Client: The target is a helix-turn-helix transcriptional regulator, possibly just one domain of it: MATRSIEIGPAGIQAARNIERLRLLRGLSQRGLAERCTALGRPMTNIALSRTERARRRCDVDDLVAIASALGVSPISLLTTWAAPRG

The starting binder is: MSKYDLIEEFFDELEEAGVSEETLELGEEFTSRMDAEDESASIEEFARRFRRRSRRAARIFLRYARRFRRRFMQ

Consultant: Every structure and binding effect discussed here is a computational prediction, not a measurement.

Client: I'm curious whether p.Leu24Ile/p.Glu28Gln leaves the target bound more firmly than the starting design does.

Consultant: No, far less firmly, in the prediction, and no reliable pose emerges. In binder helix 2, Leu24 has no steady contact, but Glu28 lies against target Ile47 and Ala48 and forms salt bridges with Arg51 and Arg57. Losing that charge is the likelier cause, though the mutations come together. The starting design remains the current lead.

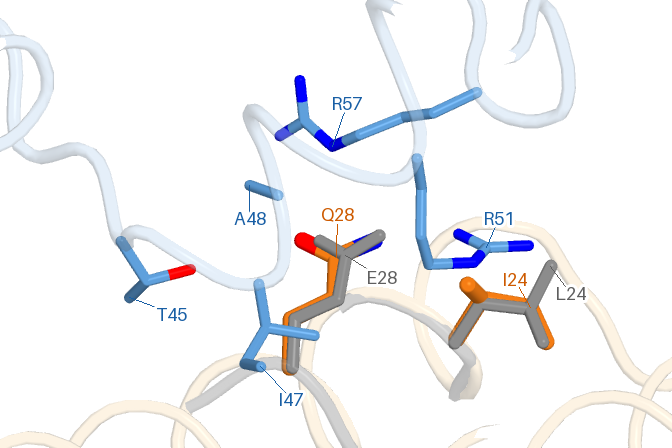
p.Leu24Ile/p.Glu28Gln overlaid on the earlier pose near Ile47, Arg51 and Arg57, with old side chains gray, new ones orange and target residues blue. Here and below, any dashes link polar atoms that lie close in one sampled model; the text goes by what most predictions agree on, which may be fewer bonds.

Client: Comment on whether p.Asp12Pro/p.Ser32Asn favours or disfavours binding.

Consultant: It strongly disfavours predicted binding and leaves the pose uncertain. Proline removes Asp12's salt bridge to target Arg56 and may distort helix 1. In helix 2, asparagine replaces a small serine that touches target Thr45 and hydrogen-bonds to Asn46. Either could be responsible.

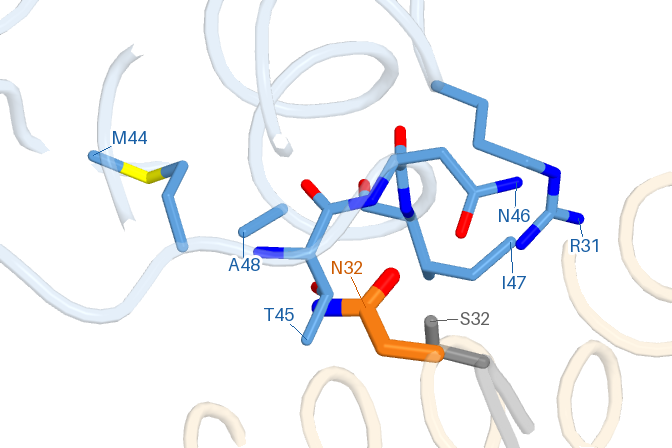
p.Ser32Asn overlaid on the earlier pose, beside target Thr45 and Asn46.

Client: Hypothetically, would p.Glu8Met/p.Glu28Asp make this binder worse or better?

Consultant: Worse, as modelled, with no dependable pose. Methionine cannot keep the salt bridge from Glu8, in helix 1, to target Arg54. Asp28 retains its charge but may be too short to reach the target's arginines.

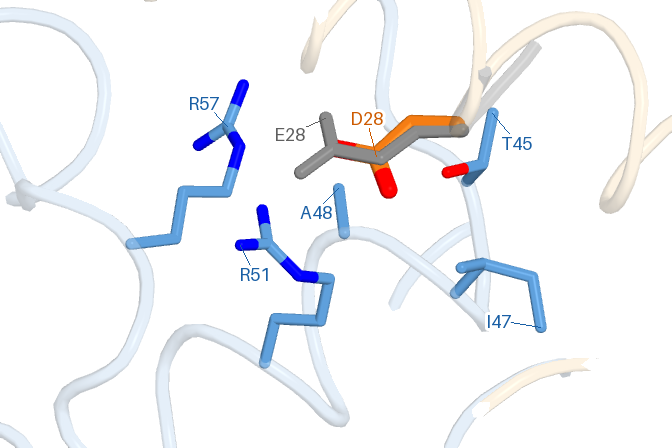
p.Glu28Asp overlaid on the earlier pose, near target Arg51 and Arg57.

Client: How would p.Ser32Tyr change the interaction?

Consultant: It is expected to weaken it, and the binder has no clear placement. The space by target Thr45 and Asn46 probably suits serine's small hydroxyl side chain better than a bulky ring.

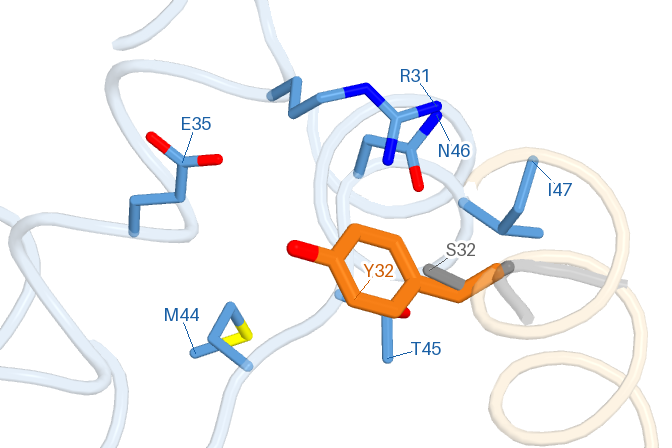
p.Ser32Tyr overlaid on the earlier pose, near target Arg31, Thr45 and Asn46.

Client: Up, down, or flat: binding after p.Glu16Tyr/p.Glu25Arg?

Consultant: Sharply up, by prediction, so this becomes the current lead. In helix 2, Glu25 only grazes target Arg57, whereas Arg25 forms a salt bridge with Asp60. That pairing may outweigh the nearby positive charges of target Arg42 and Arg57. In helix 1, position 16 goes from no steady contact to brushing target Thr3.

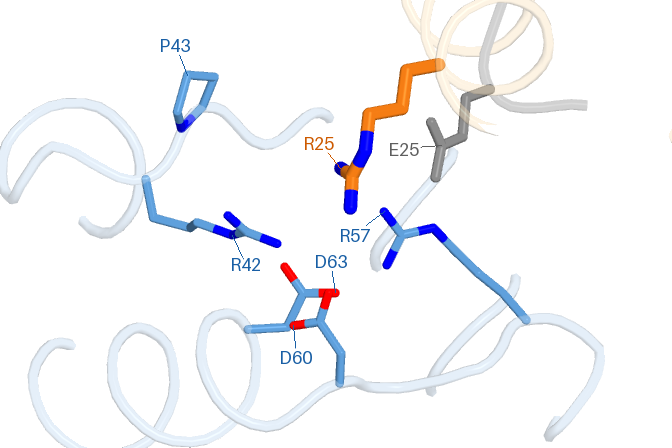
p.Glu25Arg among target Arg42, Arg57, Asp60 and Asp63.

Client: I'd appreciate your insight: does p.Thr31Leu hold the target more firmly than the current lead?

Consultant: Yes, more firmly in the model, and it is carried forward. Both side chains sit in helix 2 against target Ile47, but leucine plausibly offers a fuller hydrophobic surface. The surroundings shift too: binder Glu28 gains contact with Ile47 as Ile7 and Phe11 lose it, Glu8 leans on target Arg56, and Glu15 loses its bridge to Arg51.

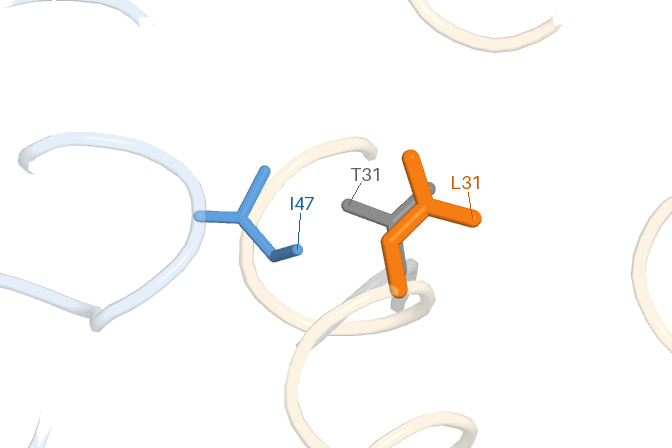
p.Thr31Leu beside target Ile47.

Client: Does p.Tyr16Gln/p.Leu31Asp favour or disfavour binding?

Consultant: It heavily disfavours computed binding, and no trustworthy pose remains. Binder Tyr16 has no steady contact in the current lead, so suspicion falls on Asp31, which would put a charge against the target's hydrophobic Ile47.

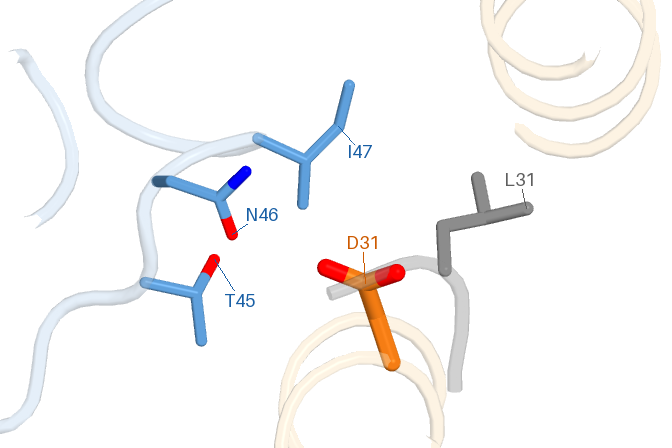
p.Leu31Asp near target Thr45, Asn46 and Ile47.

Client: Would p.Tyr16Glu/p.Phe46Tyr/p.Arg69Lys make the binder worse or better?

Consultant: Neither, as predicted, so the current lead stands. These positions, in binder helices 1, 3 and 4, have no steady target contact before or after. Restoring Glu16 at no apparent cost suggests that Arg25 supplied most of their earlier joint gain.

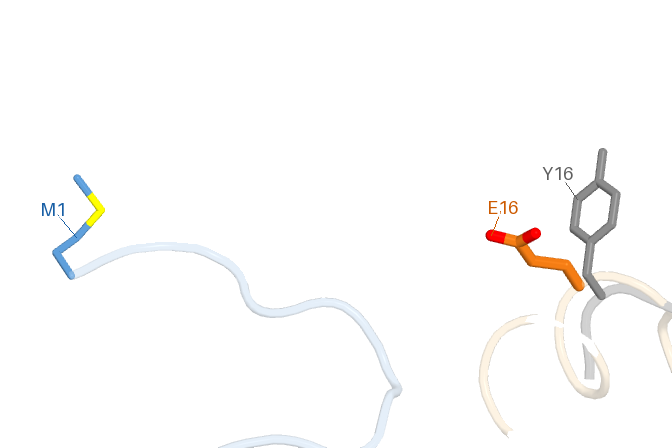
p.Tyr16Glu with target Met1.

Client: How would p.Glu15Phe/p.Tyr16Met alter the interaction?

Consultant: It is predicted to strengthen it, giving a new current lead. In helix 1, Glu15's salt bridge to target Arg4 gives way to Phe15 resting on Ser5 and Ile6, while Met16 makes a new contact with Arg4. Nonpolar side chains seem to suit this N-terminal loop, though neither mutation can take sole credit. Binder Asp12 also gains contact with target Ser5, and Arg25 a bridge to Asp63.

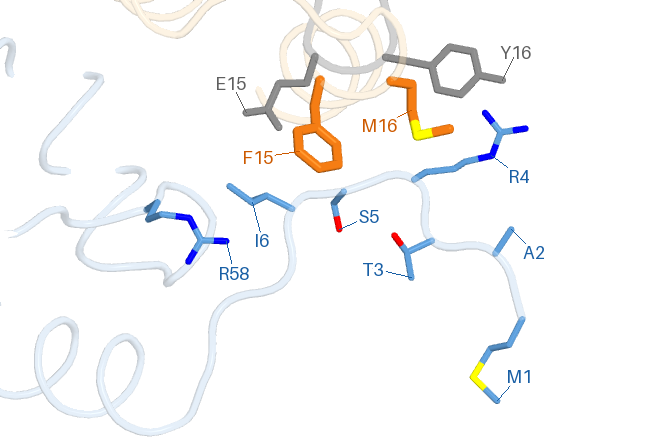
p.Glu15Phe/p.Tyr16Met along target Thr3, Arg4, Ser5 and Ile6.

Client: Is binding up, down, or flat after p.Met16Tyr/p.Glu28Met?

Consultant: Far down in the prediction, with the pose unresolved. The binder gives up Met16, which touches target Arg4, and Glu28, which bridges Arg51 and Arg57. Tyr16 was tolerated earlier, so the missing charge at 28 looks more damaging.

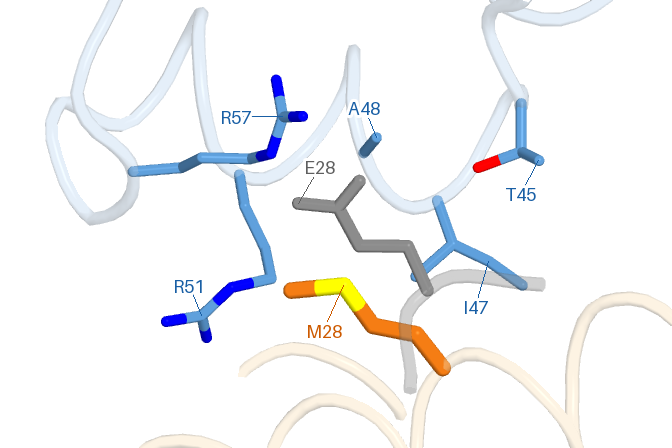
p.Glu28Met near target Ile47, Ala48, Arg51 and Arg57.

Client: I'm curious whether p.Glu28Tyr/p.Asp35Glu grips the target more firmly than the current lead.

Consultant: No, the modelled grip is much looser, with no convincing pose. Tyrosine again removes the charge at 28. Further along helix 2, Asp35 bridges target Arg31 and hydrogen-bonds to Asn46, a geometry that the longer glutamate might upset. Their effects cannot be separated.

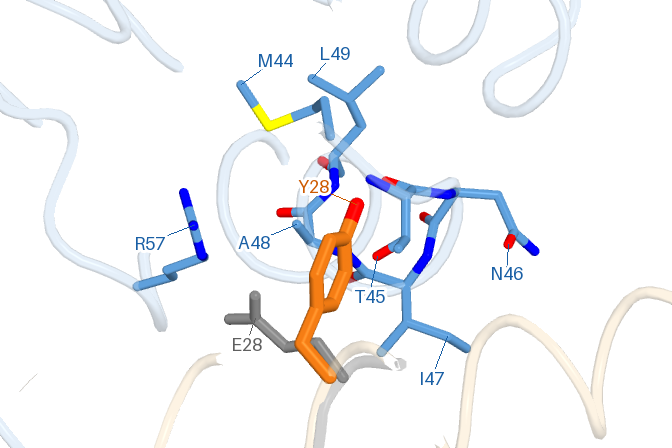
p.Glu28Tyr overlaid on the earlier pose, near target Ile47, Ala48 and Arg57.

Client: Comment on whether p.Leu31Ala favours binding.

Consultant: It disfavours predicted binding. Alanine still touches target Ile47, but presumably covers less of it. Binder Ile7 and Phe11 return to Ile47, apparently without compensating. Meanwhile, Glu28 loses its contacts with target Ile47 and Arg51, and Asp12 loses Ser5.

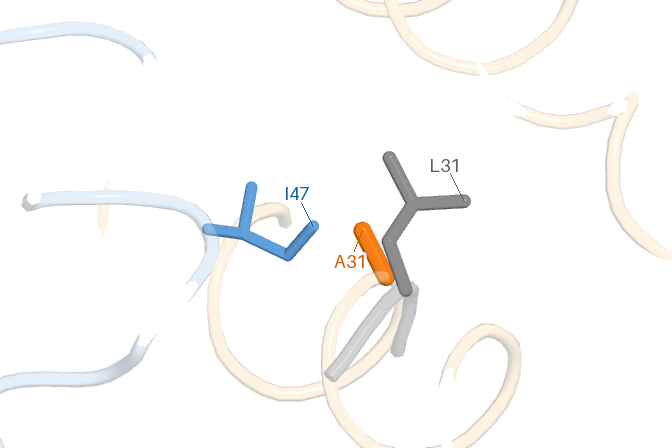
p.Leu31Ala beside target Ile47.

Client: Hypothetically, is the binder worse or better with p.Tyr4Lys/p.Glu8Asp/p.Glu29Arg?

Consultant: Better, as computed, and all three enter the current lead. In helix 1, Tyr4 only skims target Ser50 and Arg54, while Lys4 lies against Arg54 despite their like charges. Asp8 keeps the salt bridges Glu8 now makes with target Arg51, Arg54 and Arg56. Position 29, in helix 2, grazes target Thr45 either way. Binder Ile7 regains Ile47, and Glu28 loses its Arg51 bridge. These contacts don't clearly explain the gain.

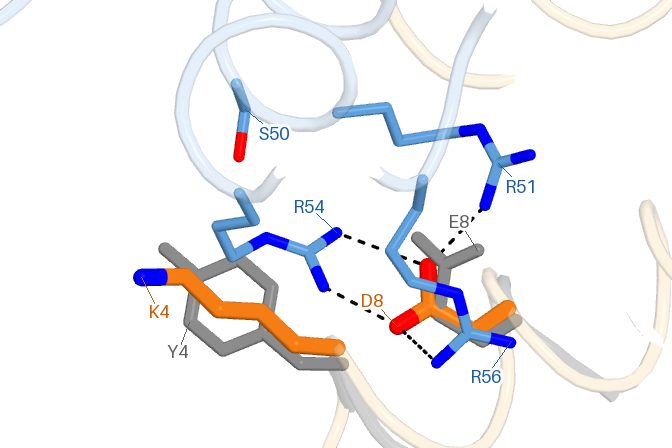
p.Tyr4Lys/p.Glu8Asp near target Ser50, Arg51, Arg54 and Arg56.

Client: What would p.Asp8Gln do to the interaction?

Consultant: It is expected to weaken it greatly, leaving no reliable pose. Glutamine can hydrogen-bond but is neutral, so the cluster of target Arg51, Arg54 and Arg56 probably needs a true negative charge. That fits the earlier setback involving Met8.

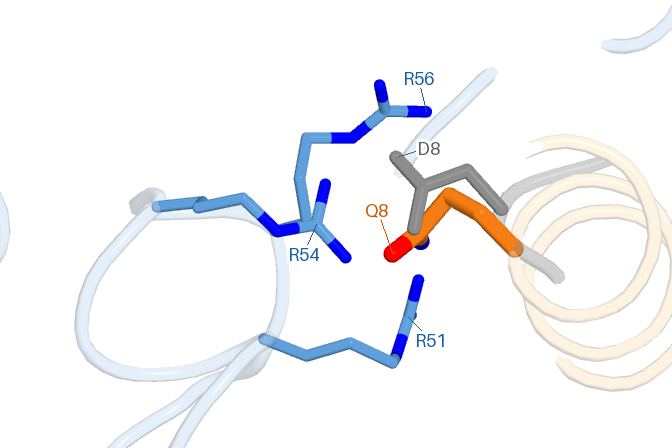
p.Asp8Gln overlaid on the earlier pose, facing target Arg51, Arg54 and Arg56.

Client: Up, down, or flat with p.Glu28Phe?

Consultant: Steeply down, by prediction, and the placement is uncertain. This step changes position 28 alone. Glutamate fits against target Ile47 and Ala48 while bridging Arg57; phenylalanine cannot make that bridge and may crowd the site.

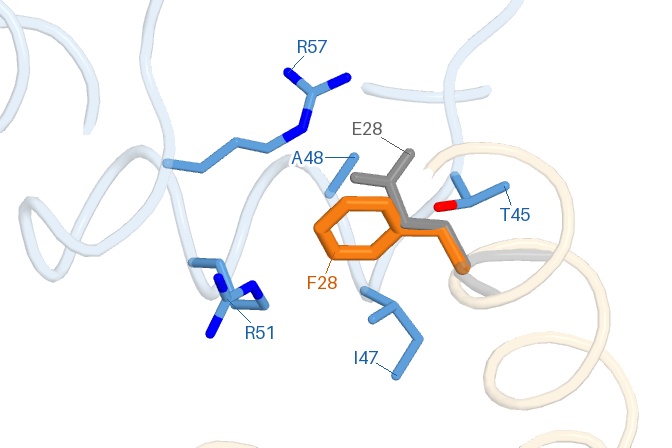
p.Glu28Phe overlaid on the earlier pose, near target Ile47, Ala48 and Arg57.

Client: Would p.Lys4Tyr/p.Phe11Trp/p.Glu13Gly leave the target more firmly bound than the current lead does?

Consultant: No, much less firmly, according to the model. In helix 1, Tyr4 only brushes target Ser50 and Arg54, Trp11 adds Ile6 to Phe11's contact with Arg51, and Gly13 loses a faint touch on Thr3. Binder Asp12 gains a bridge to Arg51 but leaves Ser5, and Asp8 no longer nestles against Arg56. Tryptophan's bulk may shift the helix, or glycine may destabilise it; the contacts don't settle which.

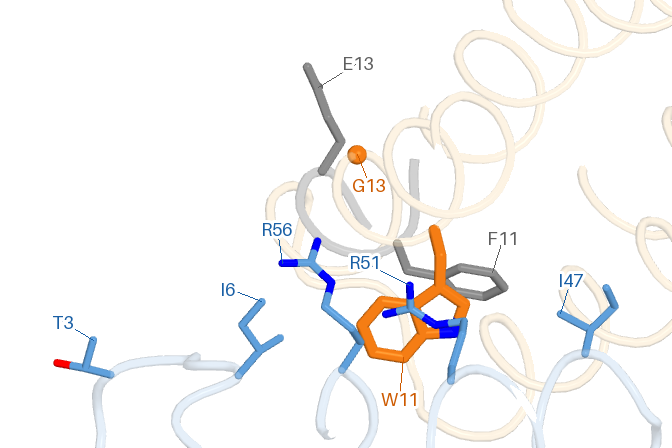
p.Phe11Trp/p.Glu13Gly near target Thr3, Ile6 and Arg51.

Client: Comment on whether p.Ile7Leu favours or disfavours binding.

Consultant: It strongly disfavours modelled binding, with no clear pose. Ile7, in helix 1, rests on target Ile47. Leucine is similarly hydrophobic but branches differently, so shape may matter, although that contact alone hardly explains so large a loss.

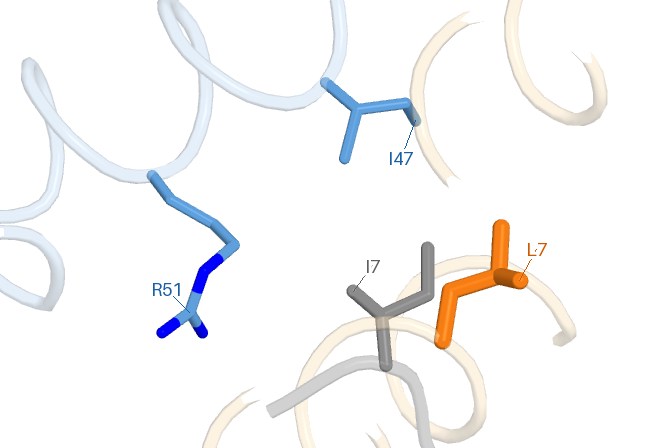
p.Ile7Leu overlaid on the earlier pose, near target Ile47 and Arg51.

Client: Would p.Asp12Lys/p.Leu31Ile make the binder worse or better?

Consultant: Far worse, in the prediction, without a dependable pose. Binder Asp12 touches target Thr3 and Ser5 and bridges Arg56, which lysine would likely repel. Isoleucine at 31 might also fit target Ile47 differently, but the charge reversal is the more obvious suspect.

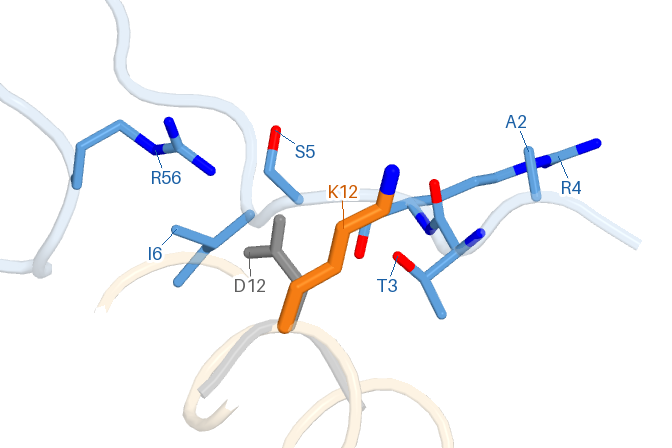
p.Asp12Lys overlaid on the earlier pose, near target Thr3, Ser5 and Arg56.

Client: Which design comes out best overall?

Consultant: The one carrying p.Tyr4Lys/p.Glu8Asp/p.Glu15Phe/p.Glu16Met/p.Glu25Arg/p.Glu29Arg/p.Thr31Leu. It is predicted to bind far better than the starting design, with a confidently modelled interface.

Its sequence is: MSKKDLIDEFFDELFMAGVSEETLRLGERFLSRMDAEDESASIEEFARRFRRRSRRAARIFLRYARRFRRRFMQ

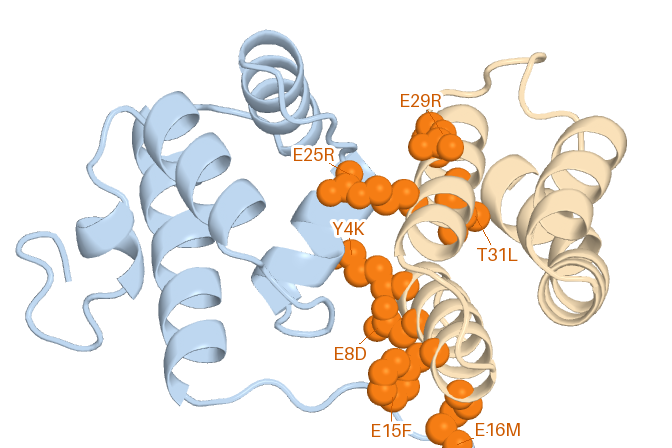
The final complex, with the target pale blue, the binder pale orange and side chains that differ from the start as orange spheres.

Client: So what does this target want from a binder?

Consultant: The predictions favour acidic side chains on binder helices 1 and 2 facing the target's arginines: Asp or Glu at 8 for Arg51, Arg54 and Arg56, Asp12 for Arg56, Glu28 for Arg57, and Asp35 for Arg31. The evidence is clearest at 8 and 28, where single mutations isolate the effect. Binder Arg25 supplies the opposite charge near target Asp60 and Asp63.

They also favour well-fitted nonpolar contacts: binder Ile7 and Leu31 on target Ile47, Phe11 on Arg51, and Phe15 with Met16 along the target's N-terminal loop. Small, polar Ser32 suits target Thr45 and Asn46. Lys4 and Arg29 belong to the best design, but their individual value is unknown.

The predictions argue against neutralising or reversing the key acids, putting a bulky ring at 32, and shrinking or charging position 31. Proline or glycine within helix 1 looks risky, though each appears only alongside other mutations. Even a conservative swap, such as leucine for Ile7, can be costly in the model.